The target, a putative iron-only hydrogenase system regulator from Bacillota, had this sequence: METRVAIIGIIVEDVDSVEKLNGILHNYGRYIIGRMGIPYREKGINIISLAVDAPQDIISALSGKLGRLPGVSTKAVYSKSKDKAENGGSDEKTDR

The starting binder was a nanobody (VHH): QVQLQESGGGLVQPGGSLRLSCAASGDTLSIQRVGWYRQAPGHQRELVAVKKSRKPPKYTESVKGRFTISRDNARKMVYLQMNSLKPEDTAVYYCNAAVIVLRDGTLYRKDYWGQGTQVTVSS

Folding the sequences together gives this model.
Amino acid sequence: METRVAIIGIIVEDVDSVEKLNGILHNYGRYIIGRMGIPYREKGINIISLAVDAPQDIISALSGKLGRLPGVSTKAVYSKSKDKAENGGSDEKTDR
Amino acid sequence: QVQLQESGGGLVQPGGSLRLSCAASGDTLSIQRVGWYRQAPGHQRELVAVKKSRKPPKYTESVKGRFTISRDNARKMVYLQMNSLKPEDTAVYYCNAAVIVLRDGTLYRKDYWGQGTQVTVSS
């Protein structure tokens, strides 16, 4: 399965979306390489950058689910090259 | 790191008015949502009114048209104006503030509460 490396920028402006946002990120945790964030308290926003490595449709789904939350905006930036998924998959796929 | 202190409760006759005040201190710039909740004996704490920045306030149905939440950011105050009070409004009223805490790229919601102020509506 072909995968891509991307950064998903996330702007969070509504405290009532935090629990659902965390639930979505939990469900995609195996694709998340890392994350960092900057709180901008004066304007009441929180800025998060997610580094992900996943198939294109997974990156699109994650970004879309997050962006549909009230007060949450997202944008994905992709690496210029695509990585081929290794043949044979992972044990995770076979166990589920 | 947010402290909240309510005042303004008391005994009032049906049809009367009270104005509750909530003084906020500490990291008040991080507050994104303020609210008033109430709890009568034997009941769960319920939302009364909520105000988010740049959004109109929202109220539980039983208080619409009678109660007004307002926020004065310069004075770090939250108010609840209560008019046309009914015995059913008798409760301890709590001021609430919600913040988002961000650590290492993870968000979590933190709620802060005052100690409560008693409102009693009886003849």

The site combined a helical patch (target Val15, Asp16, Val18 and Asn22) with strands and loops around Val12 to Asp14 and Arg35 to Ile48. Binder Ile100, Leu102 and Leu107, in the CDR3 loop, lay against its nonpolar parts. Binder Arg33, Lys52 and Arg109 formed salt bridges with target Asp16, and Lys52 also reached Asp14.

Every structure and outcome here was computed, not measured. Numbering runs sequentially along each chain rather than by an antibody scheme. Each design was compared with the parent sequence, the best obtained up to that point.

## Design 1

Scoring A98I, L102F, L107A and Y108E together predicted essentially unchanged binding. Binder Ala107 kept its backbone hydrogen bond to target Asn22 but lost leucine's packing on Val12, Val18, Asn46 and Ile48. The larger binder Phe102 reached the last two, perhaps compensating.

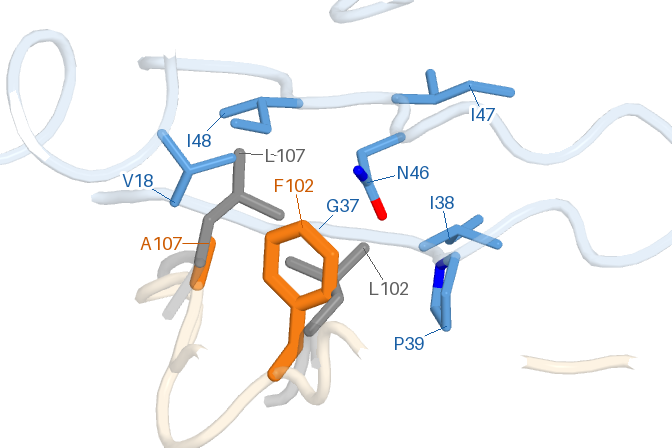
L102F and L107A near target Val18, Pro39 and Ile48, with old side chains gray, new ones orange and target residues blue. Dashes in these pictures mark polar contacts in a single prediction; the description keeps to bonds found in a majority of the models.

## Design 2

The R33L, G105D variant was predicted to engage the target about as strongly as the parent. In CDR1, binder Leu33 still touched target Val15 but could not bridge to Asp16. Binder Asp105 gained contact with target Arg35 and Met36 and a hydrogen bond to the Gly37 backbone.

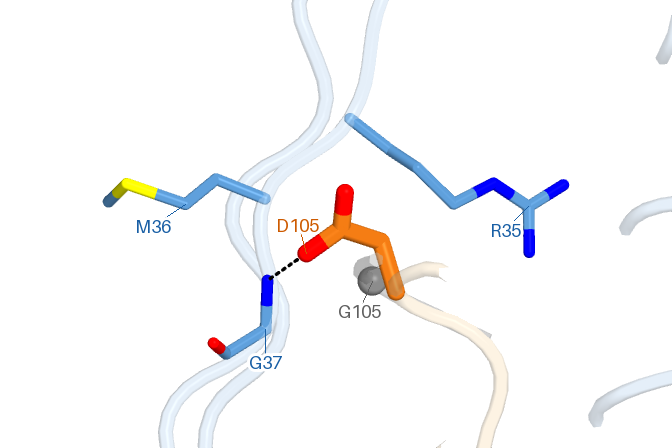
G105D beside target Arg35, Met36 and Gly37.

## Design 3

With L102F, G105L, T106V and R109K in place, the binder fell far below the parent in predicted binding. No reliable pose emerged, so contacts could not explain the loss. L102F had been tolerated in Design 1, though with different partners.

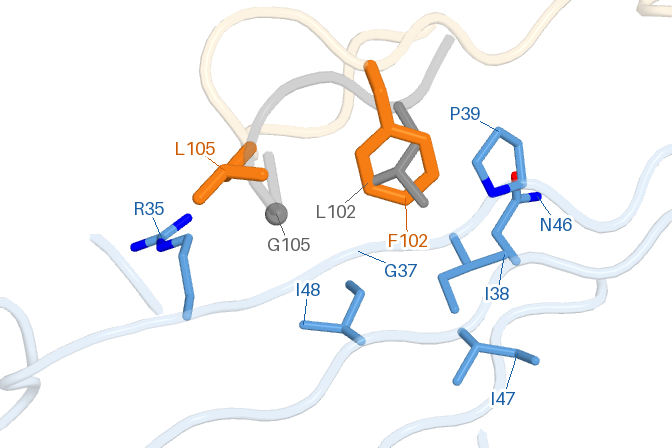
L102F and G105L near target Arg35, Pro39 and Ile48.

## Design 4

Modelling L29D with G105N suggested little change in binding. Binder position 29 grazed target Arg41 before and after. Binder Asn105 rested on target Arg35 and Met36 and hydrogen-bonded to the Arg35 and Gly37 backbones, while binder Leu102 lost contact with target Ile38.

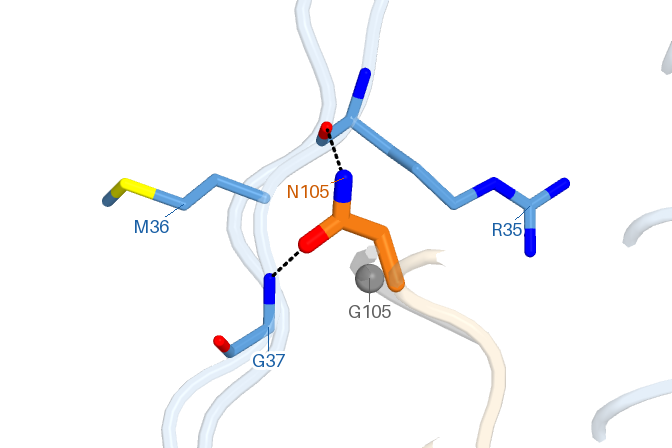
G105N beside target Arg35, Met36 and Gly37.

## Design 5

The D27E, V99T, D104R, G105W variant bound less strongly than the parent in the prediction. Binder Glu27 lost aspartate's salt bridge to target Arg41, and binder Arg104 made no lasting contact. Binder Trp105 lay against target Arg35 and Met36 without asparagine's hydrogen bonds. No single cause could be separated.

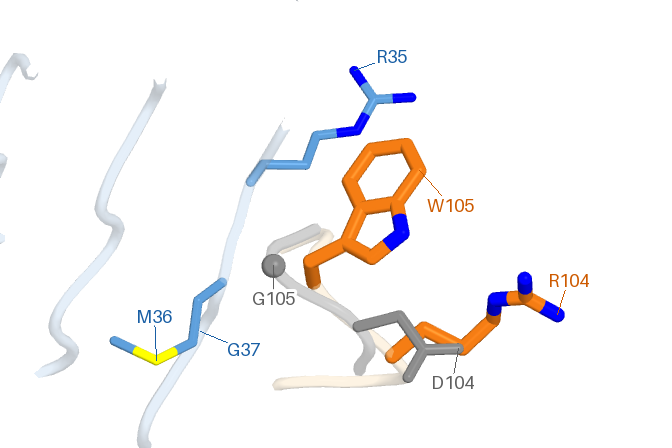
G105W and D104R near target Arg35, Met36 and Gly37.

## Design 6

With Y108H, the binder roughly matched the parent's predicted binding. Binder Tyr108 had only brushed target Val18, and histidine made no steady contact, suggesting a peripheral position.

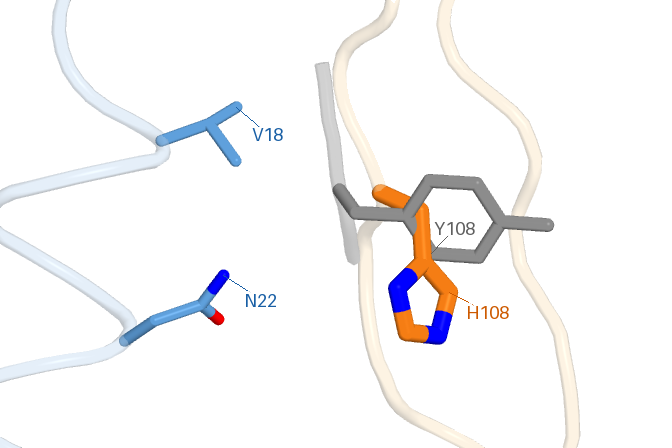
Y108H near target Val18 and Asn22.

## Design 7

Scoring L102R with L107I predicted poorer binding. Binder Arg102 hydrogen-bonded to the target Gly37 backbone and kept Pro39 but gave up packing on Gly37 and Ile38. Binder Ile107 gained target Gly37 and lost Val12. A charge on this nonpolar surface may have been costly, although neither mutation was tested alone.

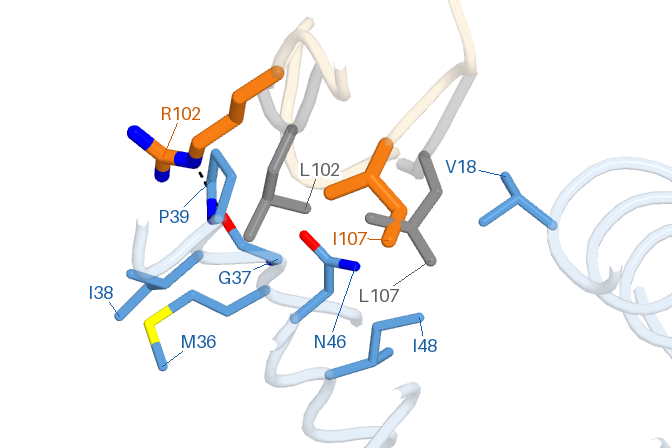
L107I and L102R near target Val18, Gly37, Pro39 and Ile48.

## Design 8

The D27E, Y108D variant was predicted to engage the target more weakly than the parent. The longer binder Glu27 again failed to pair with target Arg41, despite keeping the charge. Binder Asp108, like tyrosine, only skimmed target Val18.

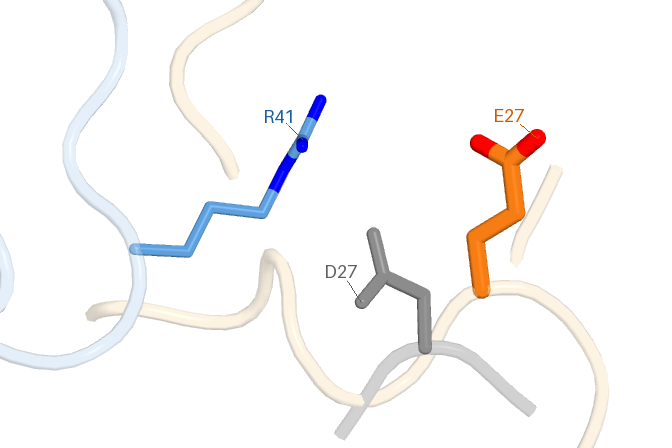
D27E near target Arg41.

## Design 9

Carrying D27P, the binder was about level with the parent in modelled binding. Proline also removed the salt bridge to target Arg41, so losing that pair was probably insufficient to explain Designs 5 and 8.

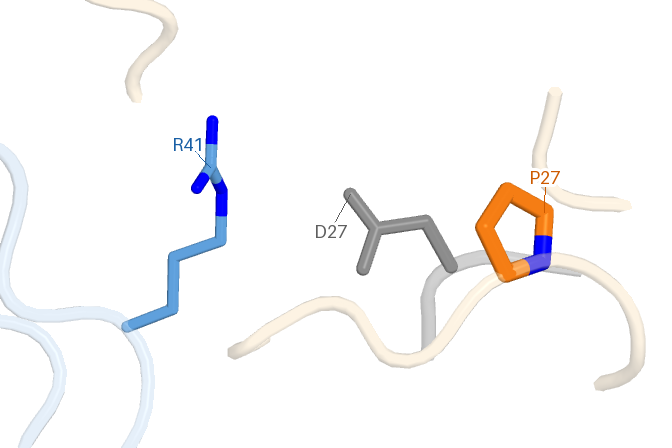
D27P near target Arg41.

## Design 10

Modelling L29E, S30A, Y108F and R109Y suggested poorer binding. Binder Tyr109 stayed against target Val15 but lacked arginine's salt bridge to Asp16. That was a plausible but unproven cause, since the other three positions had little contact before or after.

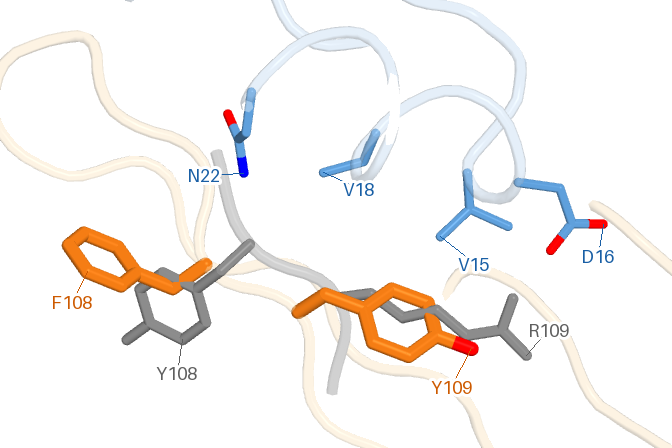
R109Y and Y108F near target Val15, Asp16 and Val18.

## Design 11

The T106I variant was predicted to bind about as strongly as the parent. Binder Ile106 packed against target Arg35, which threonine had scarcely reached, but the added contact brought no evident benefit.

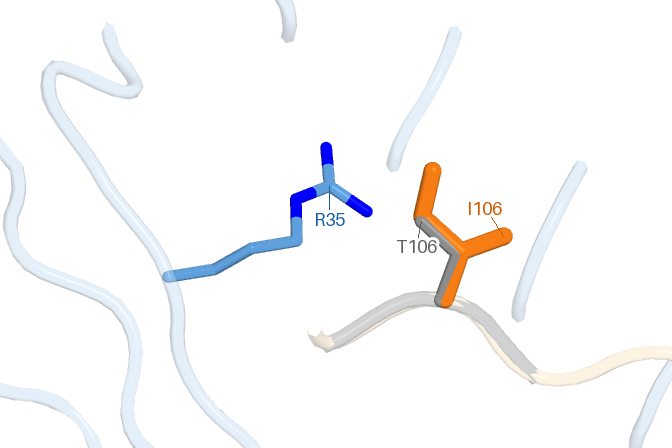
T106I beside target Arg35.

## Design 12

With R33A in place, the binder approximately equalled the parent in predicted binding. Alanine lost the salt bridge to target Asp16 and most contact with Val15. Binder Lys52 and Arg109 also paired with that aspartate, perhaps making a third partner dispensable.

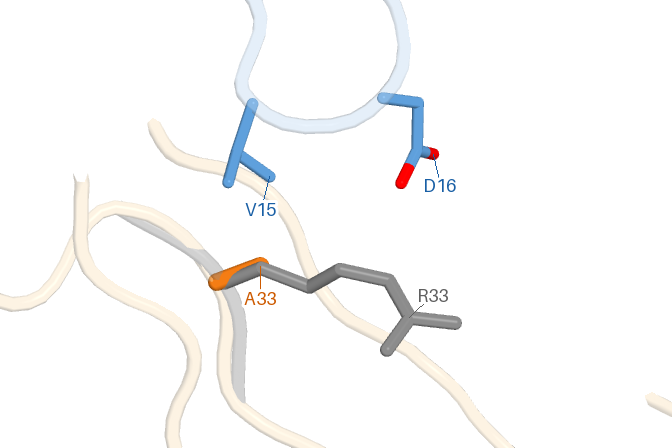
R33A near target Val15 and Asp16.

## Design 13

Scoring I100F, L102P, G105R and Y108H predicted much poorer binding. The binder could not be placed reliably, leaving no contacts to compare. Two nonpolar contact residues had changed together, and proline may have distorted CDR3, but the cause remained unresolved.

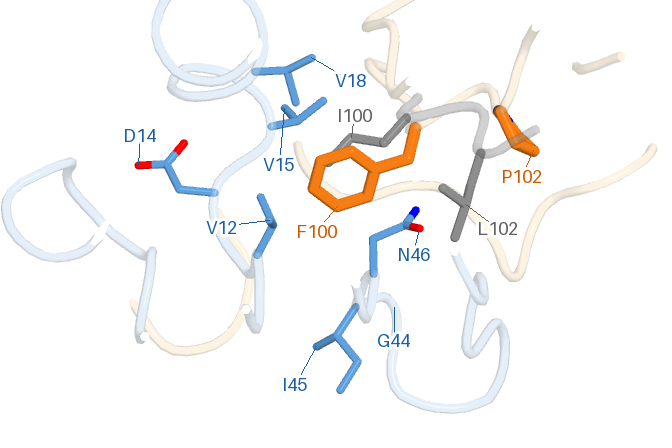
I100F and L102P near target Val12, Val15, Val18 and Asn46.

## Design 14

The I100M variant was predicted to engage the target more strongly than the parent. Binder Ile100 had touched target Val15, Val18 and Asn46, whereas methionine kept both valines and exchanged Asn46 for Val12 and Glu13. Its flexible, unbranched chain probably fitted the valine cluster better. Binder Gln32 also gained a hydrogen bond to the target Glu13 backbone, and binder Leu102 reached target Ile48. This design became the parent.

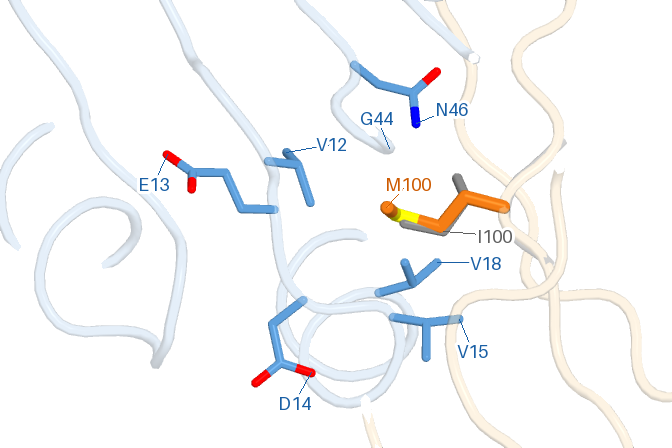
I100M among target Val12, Glu13, Val15 and Val18.

## Design 15

With Q32R and G105N added, the binder outperformed the parent in predicted binding. Binder Gln32 had contacted target Glu13 to Val15. Arginine gave up Asp14 and Val15, kept the Glu13 backbone bond, and added a salt bridge to Glu13, a bond to the Lys43 backbone and packing on Gly44. Binder Asn105 repeated its hydrogen bonds from Design 4. That design's neutral result hinted that Arg32 mattered more, but neither mutation was isolated. Both were carried forward.

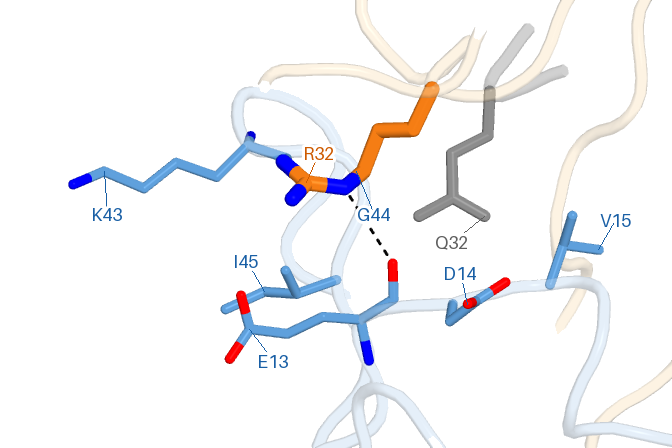
Q32R near target Glu13, Lys43 and Gly44.

## Design 16

Modelling L107F suggested poorer binding. Binder Phe107 kept target Asn22, Asn46 and Ile48 but left Val12 and Val18 for Gly37, Ile38 and Pro39. Binder Arg32 meanwhile lost its bonds to target Glu13 and Lys43. The ring may have been too bulky for leucine's place, shifting the interface.

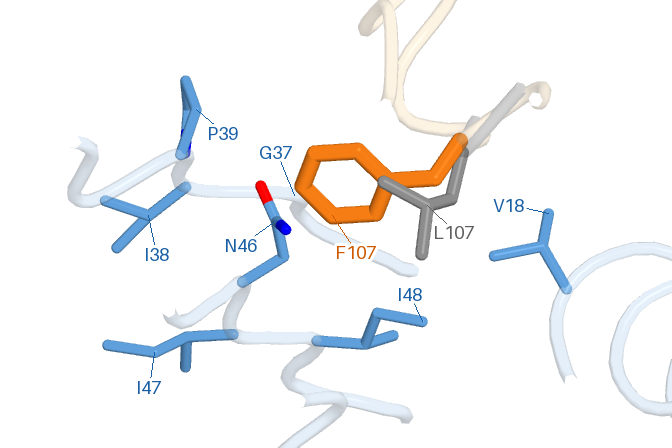
L107F near target Val18, Pro39 and Ile48.

## Design 17

The D27N, L107F variant bound far less strongly than the parent in the prediction. Binder Phe107 sat as before, Arg32 again lost its salt bridge, and neutral Asn27 hardly reached target Arg41. D27N appeared to deepen the loss, but given the tolerance of D27P, the contacts did not clearly explain why.

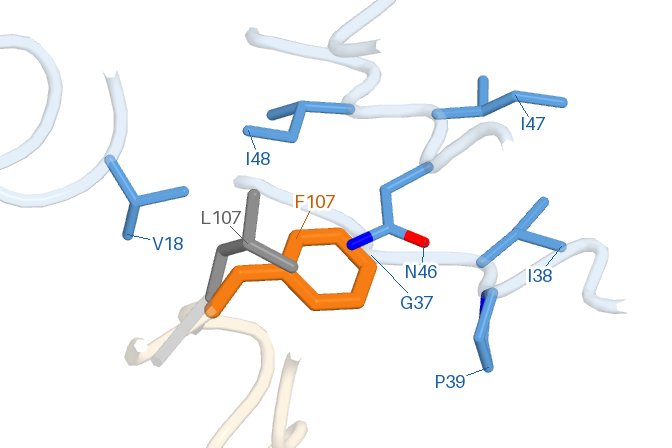
L107F near target Gly37, Ile38, Pro39 and Ile48.

## Design 18

With D27S, R54G, K58E and D104G, the binder surpassed the parent in predicted binding. Binder Ser27 gave up the salt bridge to target Arg41, and the other three positions had no steady contact before or after. Binder Ser30 gained packing on target Lys43, while binder Ala98 lost target Val15. These small shifts did not explain the gain. All four mutations were kept.

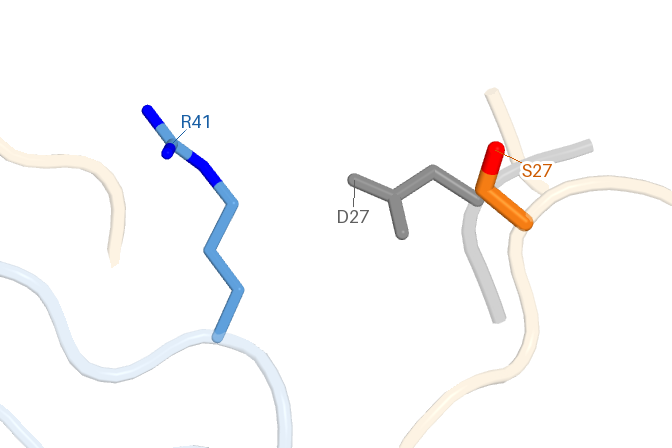
D27S near target Arg41.

## What the predictions favored

The best design combined the mutations of Designs 14, 15 and 18, and its predicted binding was far better than the starting binder's: QVQLQESGGGLVQPGGSLRLSCAASGSTLSIRRVGWYRQAPGHQRELVAVKKSGKPPEYTESVKGRFTISRDNARKMVYLQMNSLKPEDTAVYYCNAAVMVLRGNTLYRKDYWGQGTQVTVSS

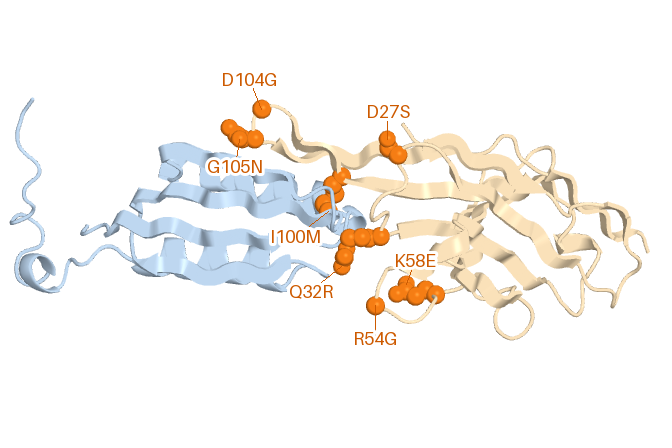
The final complex, with the target pale blue, the binder pale orange and side chains that differ from the start as orange spheres.

The predictions favored a nonpolar CDR3 core. Methionine at binder position 100, the only individually demonstrated gain, covered target Val12, Val15 and Val18. Binder Leu102 covered target Gly37 to Pro39, and binder Leu107 spanned target Val12, Val18, Asn46 and Ile48 while its backbone bonded to Asn22.

Around this core, the best model placed positive side chains against the target's acids: binder Arg32 at Glu13, Lys52 at Asp14 and Asp16, and Arg109 at Asp16. Binder Asn105 supplied hydrogen bonds to the target strand backbone. Binder Arg33 and the salt bridge from Asp27 appeared dispensable.

The clearest substitution to avoid was phenylalanine at binder position 107. On evidence from combined mutations only, the predictions also disfavored arginine or proline at 102, glutamate or asparagine at 27, and replacement of Arg109.